The target is UPF0102 protein AQUSIP_16680, from Gammaproteobacteria.

Target sequence: MIMQDISRKKLGQLKELEAKRFLQGNGLALIEQNYRCYHGEIDLIMRDRDDIVFVEVRSRRRLDYGRAAETVNKNKQTKLARTAMHFLQKRDWLYKVNSRFDIIAMQKVDGEWQLEWIKNAFFSGI

Starting minibinder sequence: DSDIDEIIDFVRSIAKQDGLSEAWKKVDKSVLRARVREFEESEDDEESFERLIRFIKSALANQ

Every structure and binding effect described here is a computed prediction, not a measurement.

The first candidate puts phenylalanine in place of the binder's Ile7 and histidine in place of its Gln17. Ile7 rests on target Leu11, while Gln17 grazes target Glu18 and Leu115. The pair is predicted to diminish binding, so the starting design remains the template for further substitutions. No reliable pose emerges, and neither change can be blamed alone.

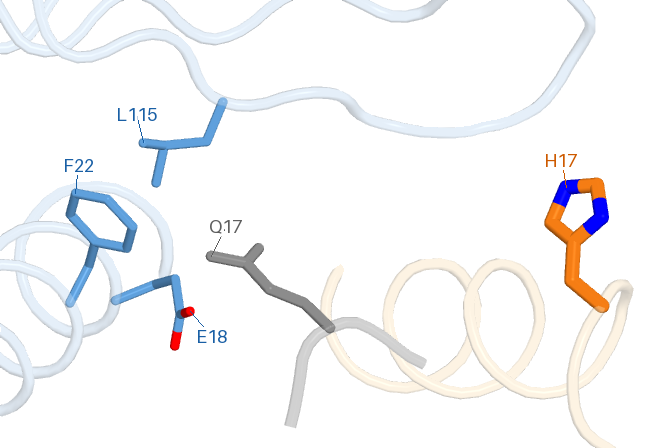
Histidine (orange) in place of Gln17 (gray), overlaid on the template's pose near target Glu18, Phe22 and Leu115 (blue). Throughout, dashed lines are the polar contacts of just the one model drawn; the discussion ignores those that don't recur across predictions.

Next comes glutamate in place of Asp9, which forms a salt bridge with target Lys108. This is predicted to destabilize the complex, and the template stays. The candidate cannot be placed with confidence. Since the charge is preserved, side-chain length may matter here.

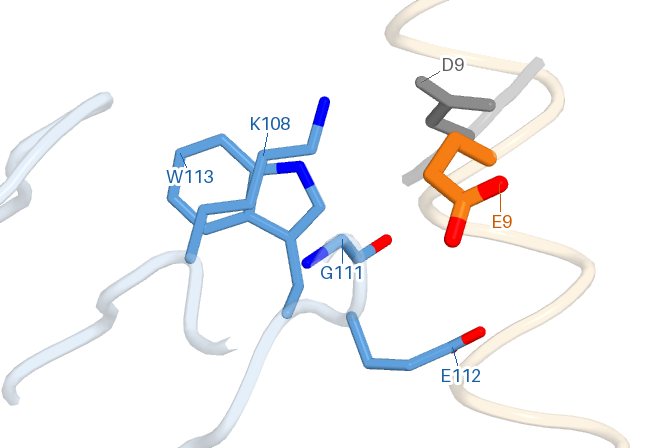
Glutamate in place of Asp9, overlaid on the template's pose near target Lys108 and Trp113.

Leucine in place of Phe49 alters a helix 4 residue lying against target Leu14, Leu17 and Arg21. The substitution is predicted to boost binding, and this candidate becomes the template. Leucine keeps the same partners, while binder Glu50 gains a salt bridge to target Arg21 and binder Ile14 reaches target Leu14. Binder Asp18 also no longer sits close to the like-charged target Glu18. The smaller side chain probably lets the helices settle more favorably.

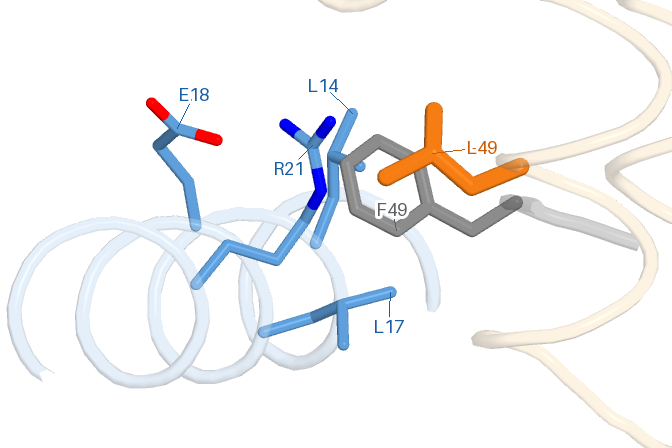
Leucine in place of Phe49, beside target Leu14, Leu17 and Arg21.

Arginine goes in place of Gln17, which now only brushes target Glu18 and Phe22. Predicted to stabilize the complex, the substitution is carried forward. Arg17 forms a salt bridge with target Glu18, hydrogen-bonds to the backbone of target Trp113 and lies against target Leu115. Its reach and positive charge appear to outweigh the loss of a hydrogen bond between the binder's Phe39 backbone and target Lys10.

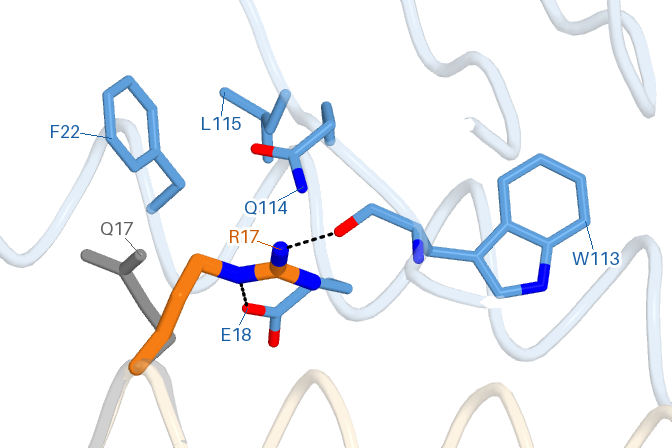
Arginine in place of Gln17, with target Glu18, Trp113 and Leu115.

Another candidate has isoleucine in place of Leu49, the residue covering target Leu14, Leu17 and Arg21. It is predicted to diminish binding sharply, and leucine stays. Isoleucine holds both target leucines but loses Arg21. The two side chains are isomers, so the likely cause is shape: isoleucine branches closer to the backbone.

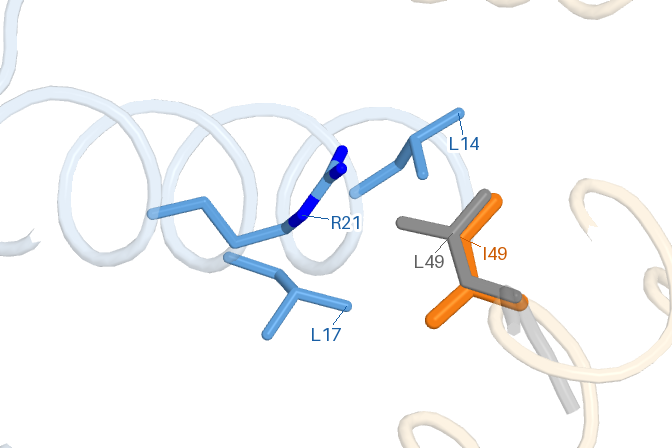
Isoleucine in place of Leu49, facing target Leu14, Leu17 and Arg21.

Phenylalanine in place of Ile4 is paired with leucine in place of Ile7. Ile4 has no consistent partner, whereas Ile7 touches target Ser7 and Leu11. Together they are predicted to stabilize the complex, and both enter the template. Leu7 fits against target Lys10 and Leu11, while Phe4 merely skims target Ser7. Binder Glu6 and Glu40 also gain packing against target Lys108 and Ile6, respectively, though some other contacts lapse. Leu7 looks more involved, but its contribution is not isolated.

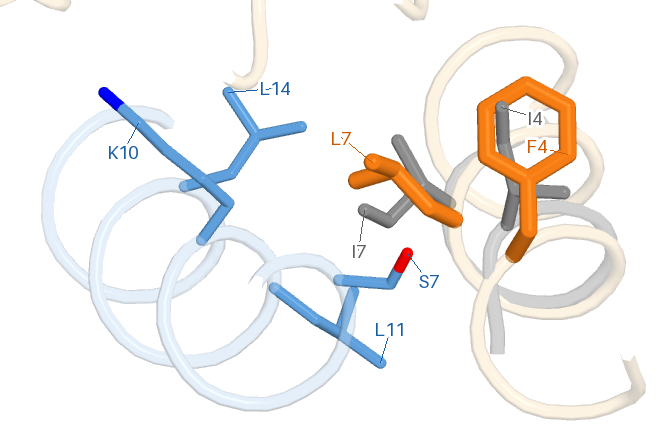
Leucine in place of Ile7 and phenylalanine in place of Ile4, near target Ser7, Lys10 and Leu11.

Valine in place of Ile14 shortens a side chain that meets target Leu14 and Glu18. Predicted binding is essentially unchanged, and the template keeps isoleucine. Valine retains only target Glu18, but hydrogen bonds from binder Phe39 and Ser42 to target Lys10 appear and may compensate.

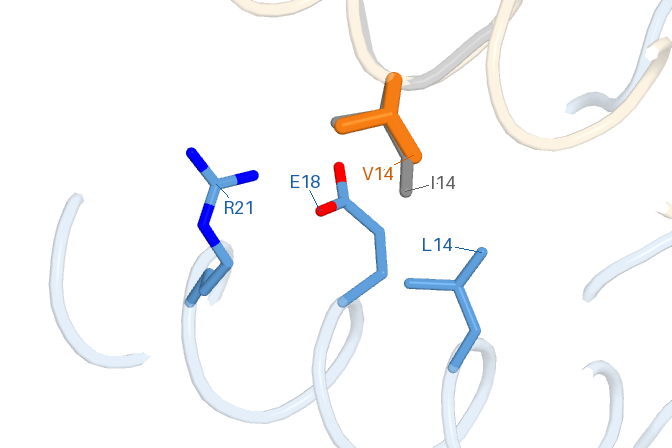
Valine in place of Ile14, with target Leu14, Glu18 and Arg21.

Lysine is tried in place of Glu6, which lies against target Leu11, Lys108 and Trp113, with a salt bridge to the lysine and a hydrogen bond to the tryptophan. The charge reversal is predicted to destabilize the complex and is dropped. Lys6 makes only a glancing contact with target Leu11, plausibly because target Lys108 now repels it.

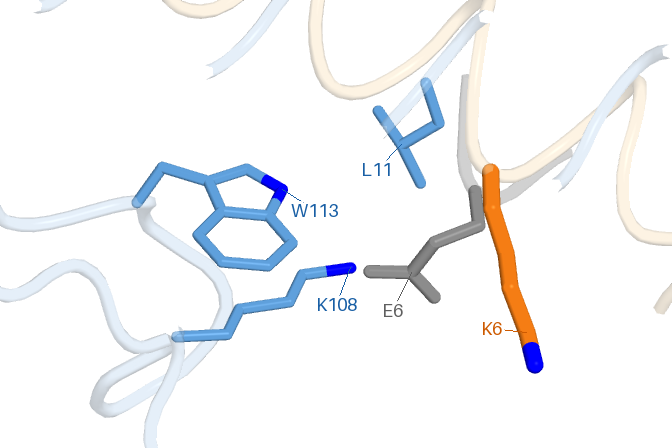
Lysine in place of Glu6, beside target Leu11, Lys108 and Trp113.

Proline in place of Asp9 replaces another side chain that touches and pairs with target Lys108. The change is predicted to diminish binding greatly, so aspartate remains. The pose shifts, Pro9 scarcely reaches the target, and binder Lys16 loses its salt bridge to target Glu112. Besides removing a charge, proline probably distorts helix 1, since it lacks a backbone amide hydrogen.

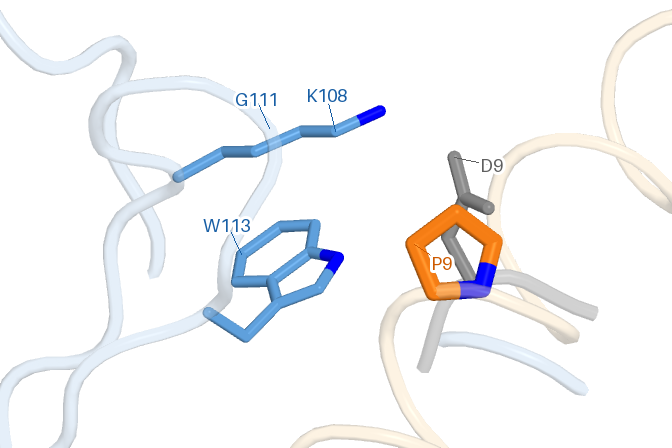
Proline in place of Asp9, near target Lys108, Gly111 and Trp113.

The next candidate combines alanine in place of Glu40 with threonine in place of Asp45. Glu40 contacts target Ile6, Ser7 and Lys10, hydrogen-bonding to the serine, and Asp45 forms a salt bridge with target Lys10. The complex is predicted to be about as stable as before, and the template stands. Ala40 makes little contact, but Thr45 packs against and hydrogen-bonds to target Lys10 and Gln13, and binder Glu41 reaches target Met3. These gains may offset the losses.

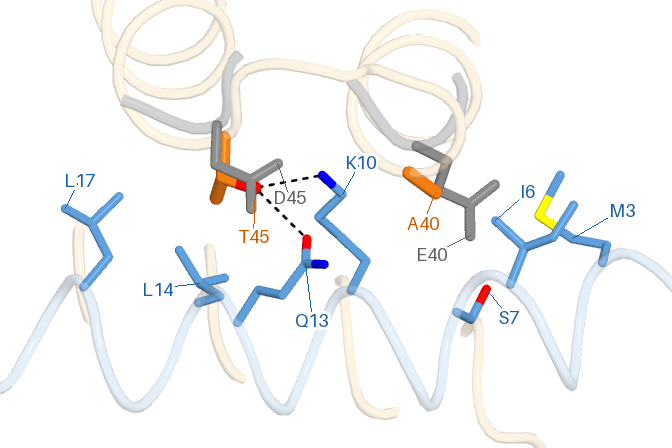
Threonine in place of Asp45 and alanine in place of Glu40, with target Ile6, Ser7, Lys10 and Gln13.

Alanine goes in place of Phe10, whose ring sits among target Leu11, Leu14, Lys15, Glu18, Met106 and Trp113. This is predicted to destabilize the complex severely and is not kept. No dependable binding mode is found, presumably because a methyl group leaves this largely hydrophobic pocket unfilled.

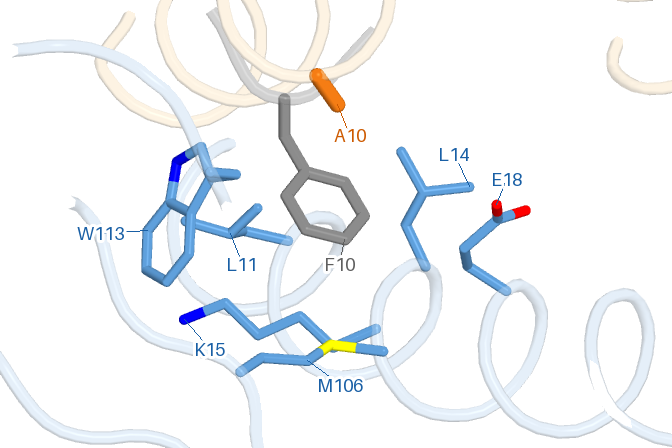
Alanine in place of Phe10, overlaid on the template's pose among target Leu11, Leu14, Met106 and Trp113.

Leucine in place of Phe39 changes a helix 3 residue resting on target Lys10 and Leu14. Binding is predicted to diminish steeply, and phenylalanine stays. The candidate's placement is uncertain, so there are no new contacts to interpret. The broad ring may cover the target's leucine and lysine stalk in a way that the smaller side chain cannot.

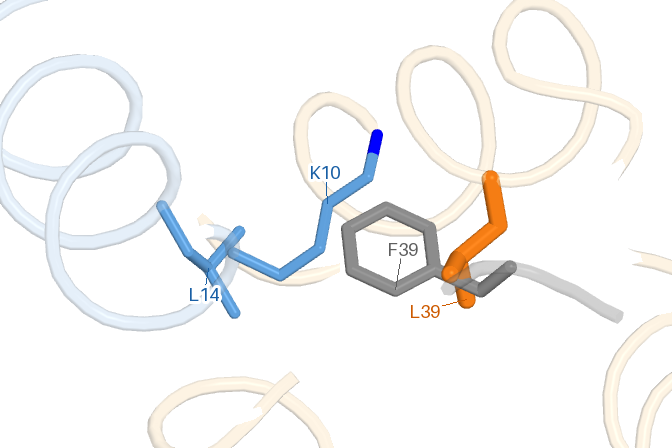
Leucine in place of Phe39, overlaid on the template's pose at target Lys10 and Leu14.

Leucine is also tried in place of Phe10, in the pocket formed by target Leu11, Leu14, Lys15, Glu18, Met106 and Trp113. Predicted binding holds roughly level, leaving the template unchanged. Leu10 loses target Glu18 and Met106 but keeps the rest, and binder Leu7 gains contact with target Leu14. Set beside the alanine result, this suggests that hydrophobic bulk matters more here than aromaticity.

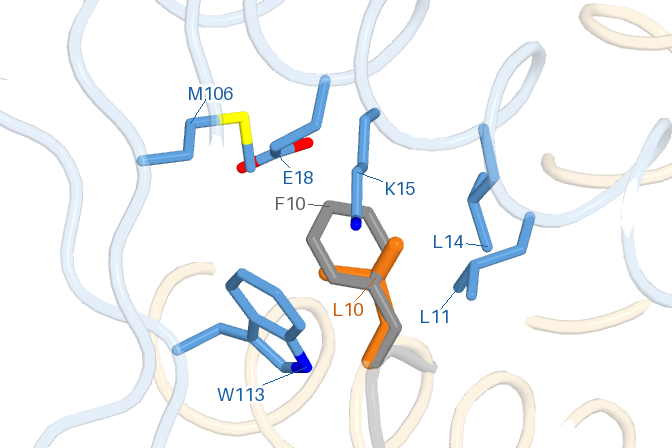
Leucine in place of Phe10, among target Leu11, Leu14, Lys15 and Trp113.

Glycine in place of Phe10 comes with tyrosine in place of Arg12. Phe10 fills the same pocket, while Arg12 hydrogen-bonds to the backbone of target Gly111 and pairs with target Glu112. The combination is predicted to destabilize the complex greatly and is set aside, with no trustworthy pose. An empty pocket and a more flexible helix could account for this, so tyrosine's own effect is unknown.

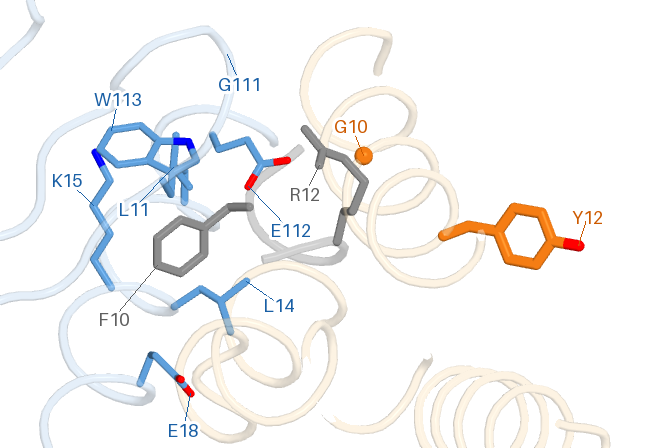
Glycine in place of Phe10 and tyrosine in place of Arg12, overlaid on the template's pose near target Leu14, Gly111, Glu112 and Trp113.

A further candidate carries tyrosine in place of Ile14 and asparagine in place of Lys16. Ile14 touches target Leu14 and Glu18, and Lys16 forms a salt bridge with target Glu112. These substitutions are predicted to diminish binding markedly, and neither is adopted. Tyr14 meets only target Glu18, Asn16 finds no lasting partner, and binder Glu6 loses its bridge to target Lys108. Lost charge pairing and poorer packing may both contribute.

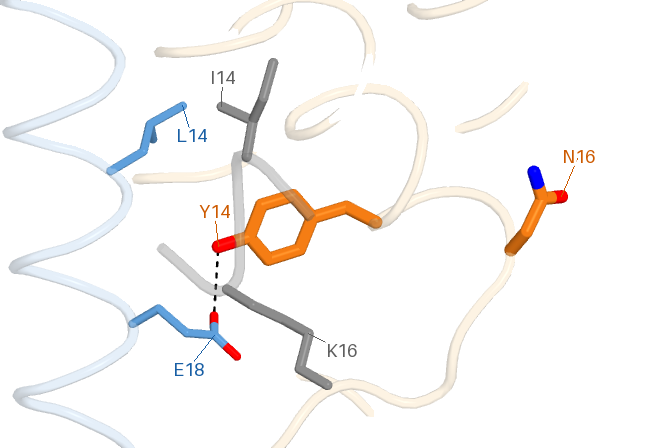
Tyrosine in place of Ile14 and asparagine in place of Lys16, with the template overlaid on the new pose and target Leu14 and Glu18 drawn.

Lysine in place of Arg17 accompanies alanine in place of Leu49. Arg17 engages target Glu18, Trp113 and Leu115, while Leu49 covers target Leu14, Leu17 and Arg21. The pair is predicted to destabilize the complex strongly, so the template is retained. Both new side chains make only faint contact, and gains elsewhere on helix 4 apparently fall short. Lysine lacks arginine's broad hydrogen-bonding group and alanine lacks leucine's bulk, but their effects cannot be separated.

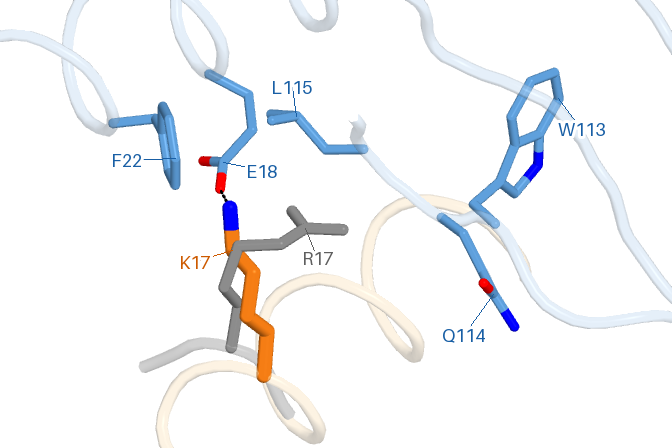
Lysine in place of Arg17, near target Glu18, Trp113 and Leu115.

Aspartate in place of Glu40 is joined by asparagine in place of Ser42. Glu40 lies along target Ile6, Ser7 and Lys10, and the loop residue Ser42 has a backbone hydrogen bond to that lysine. The candidate is predicted to diminish binding substantially and is not taken up. Asp40 reaches only target Lys10, Asn42 has no stable contact, and binder Leu49 loses target Arg21. Because alanine at binder position 40 is tolerated alongside Thr45, shortening alone may not explain this, and a disturbed loop could contribute.

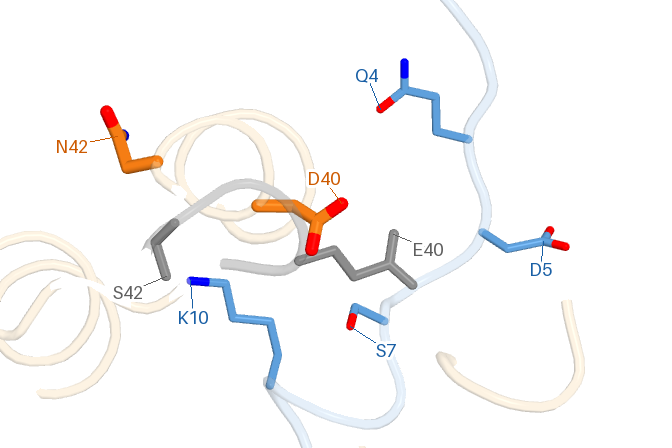
Aspartate in place of Glu40 and asparagine in place of Ser42, with the template overlaid on the new pose near target Ser7 and Lys10.

The best design overall has phenylalanine in place of Ile4, leucine in place of Ile7, arginine in place of Gln17 and leucine in place of Phe49. It is predicted to bind far better than the starting design, with a confidently modelled interface.

Final sequence: DSDFDELIDFVRSIAKRDGLSEAWKKVDKSVLRARVREFEESEDDEESLERLIRFIKSALANQ

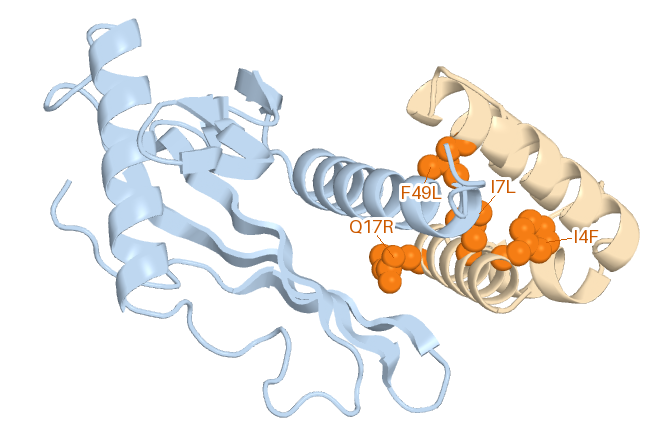
The whole final complex, with the target pale blue, the binder pale orange and the side chains that differ from the start as orange spheres.

The predictions favor a binder that covers the target's Leu11, Leu14 and Leu17 with closely fitted hydrophobic side chains. Binder position 10 needs bulk, which phenylalanine or leucine can supply. Position 39 prefers phenylalanine to leucine, while position 49 prefers leucine to phenylalanine and especially to isoleucine. Position 14 accepts isoleucine or valine, and Leu7 is favored in combination with Phe4.

Around that center, the predictions favor complementary charges: binder Glu6 and Asp9 facing target Lys108, and binder Arg17 linking target Glu18 to the target's Trp113 backbone. Binder Arg12 and Lys16 pair with target Glu112, though neither is tested alone. Near target Lys10 there is some latitude, since binder Ala40 with Thr45 is tolerated, although Asp40 with Asn42 is not. The predictions argue against a tiny residue at binder position 10, proline or glutamate at position 9 and lysine at position 6, and against assuming that a chemically similar side chain will fit equally well.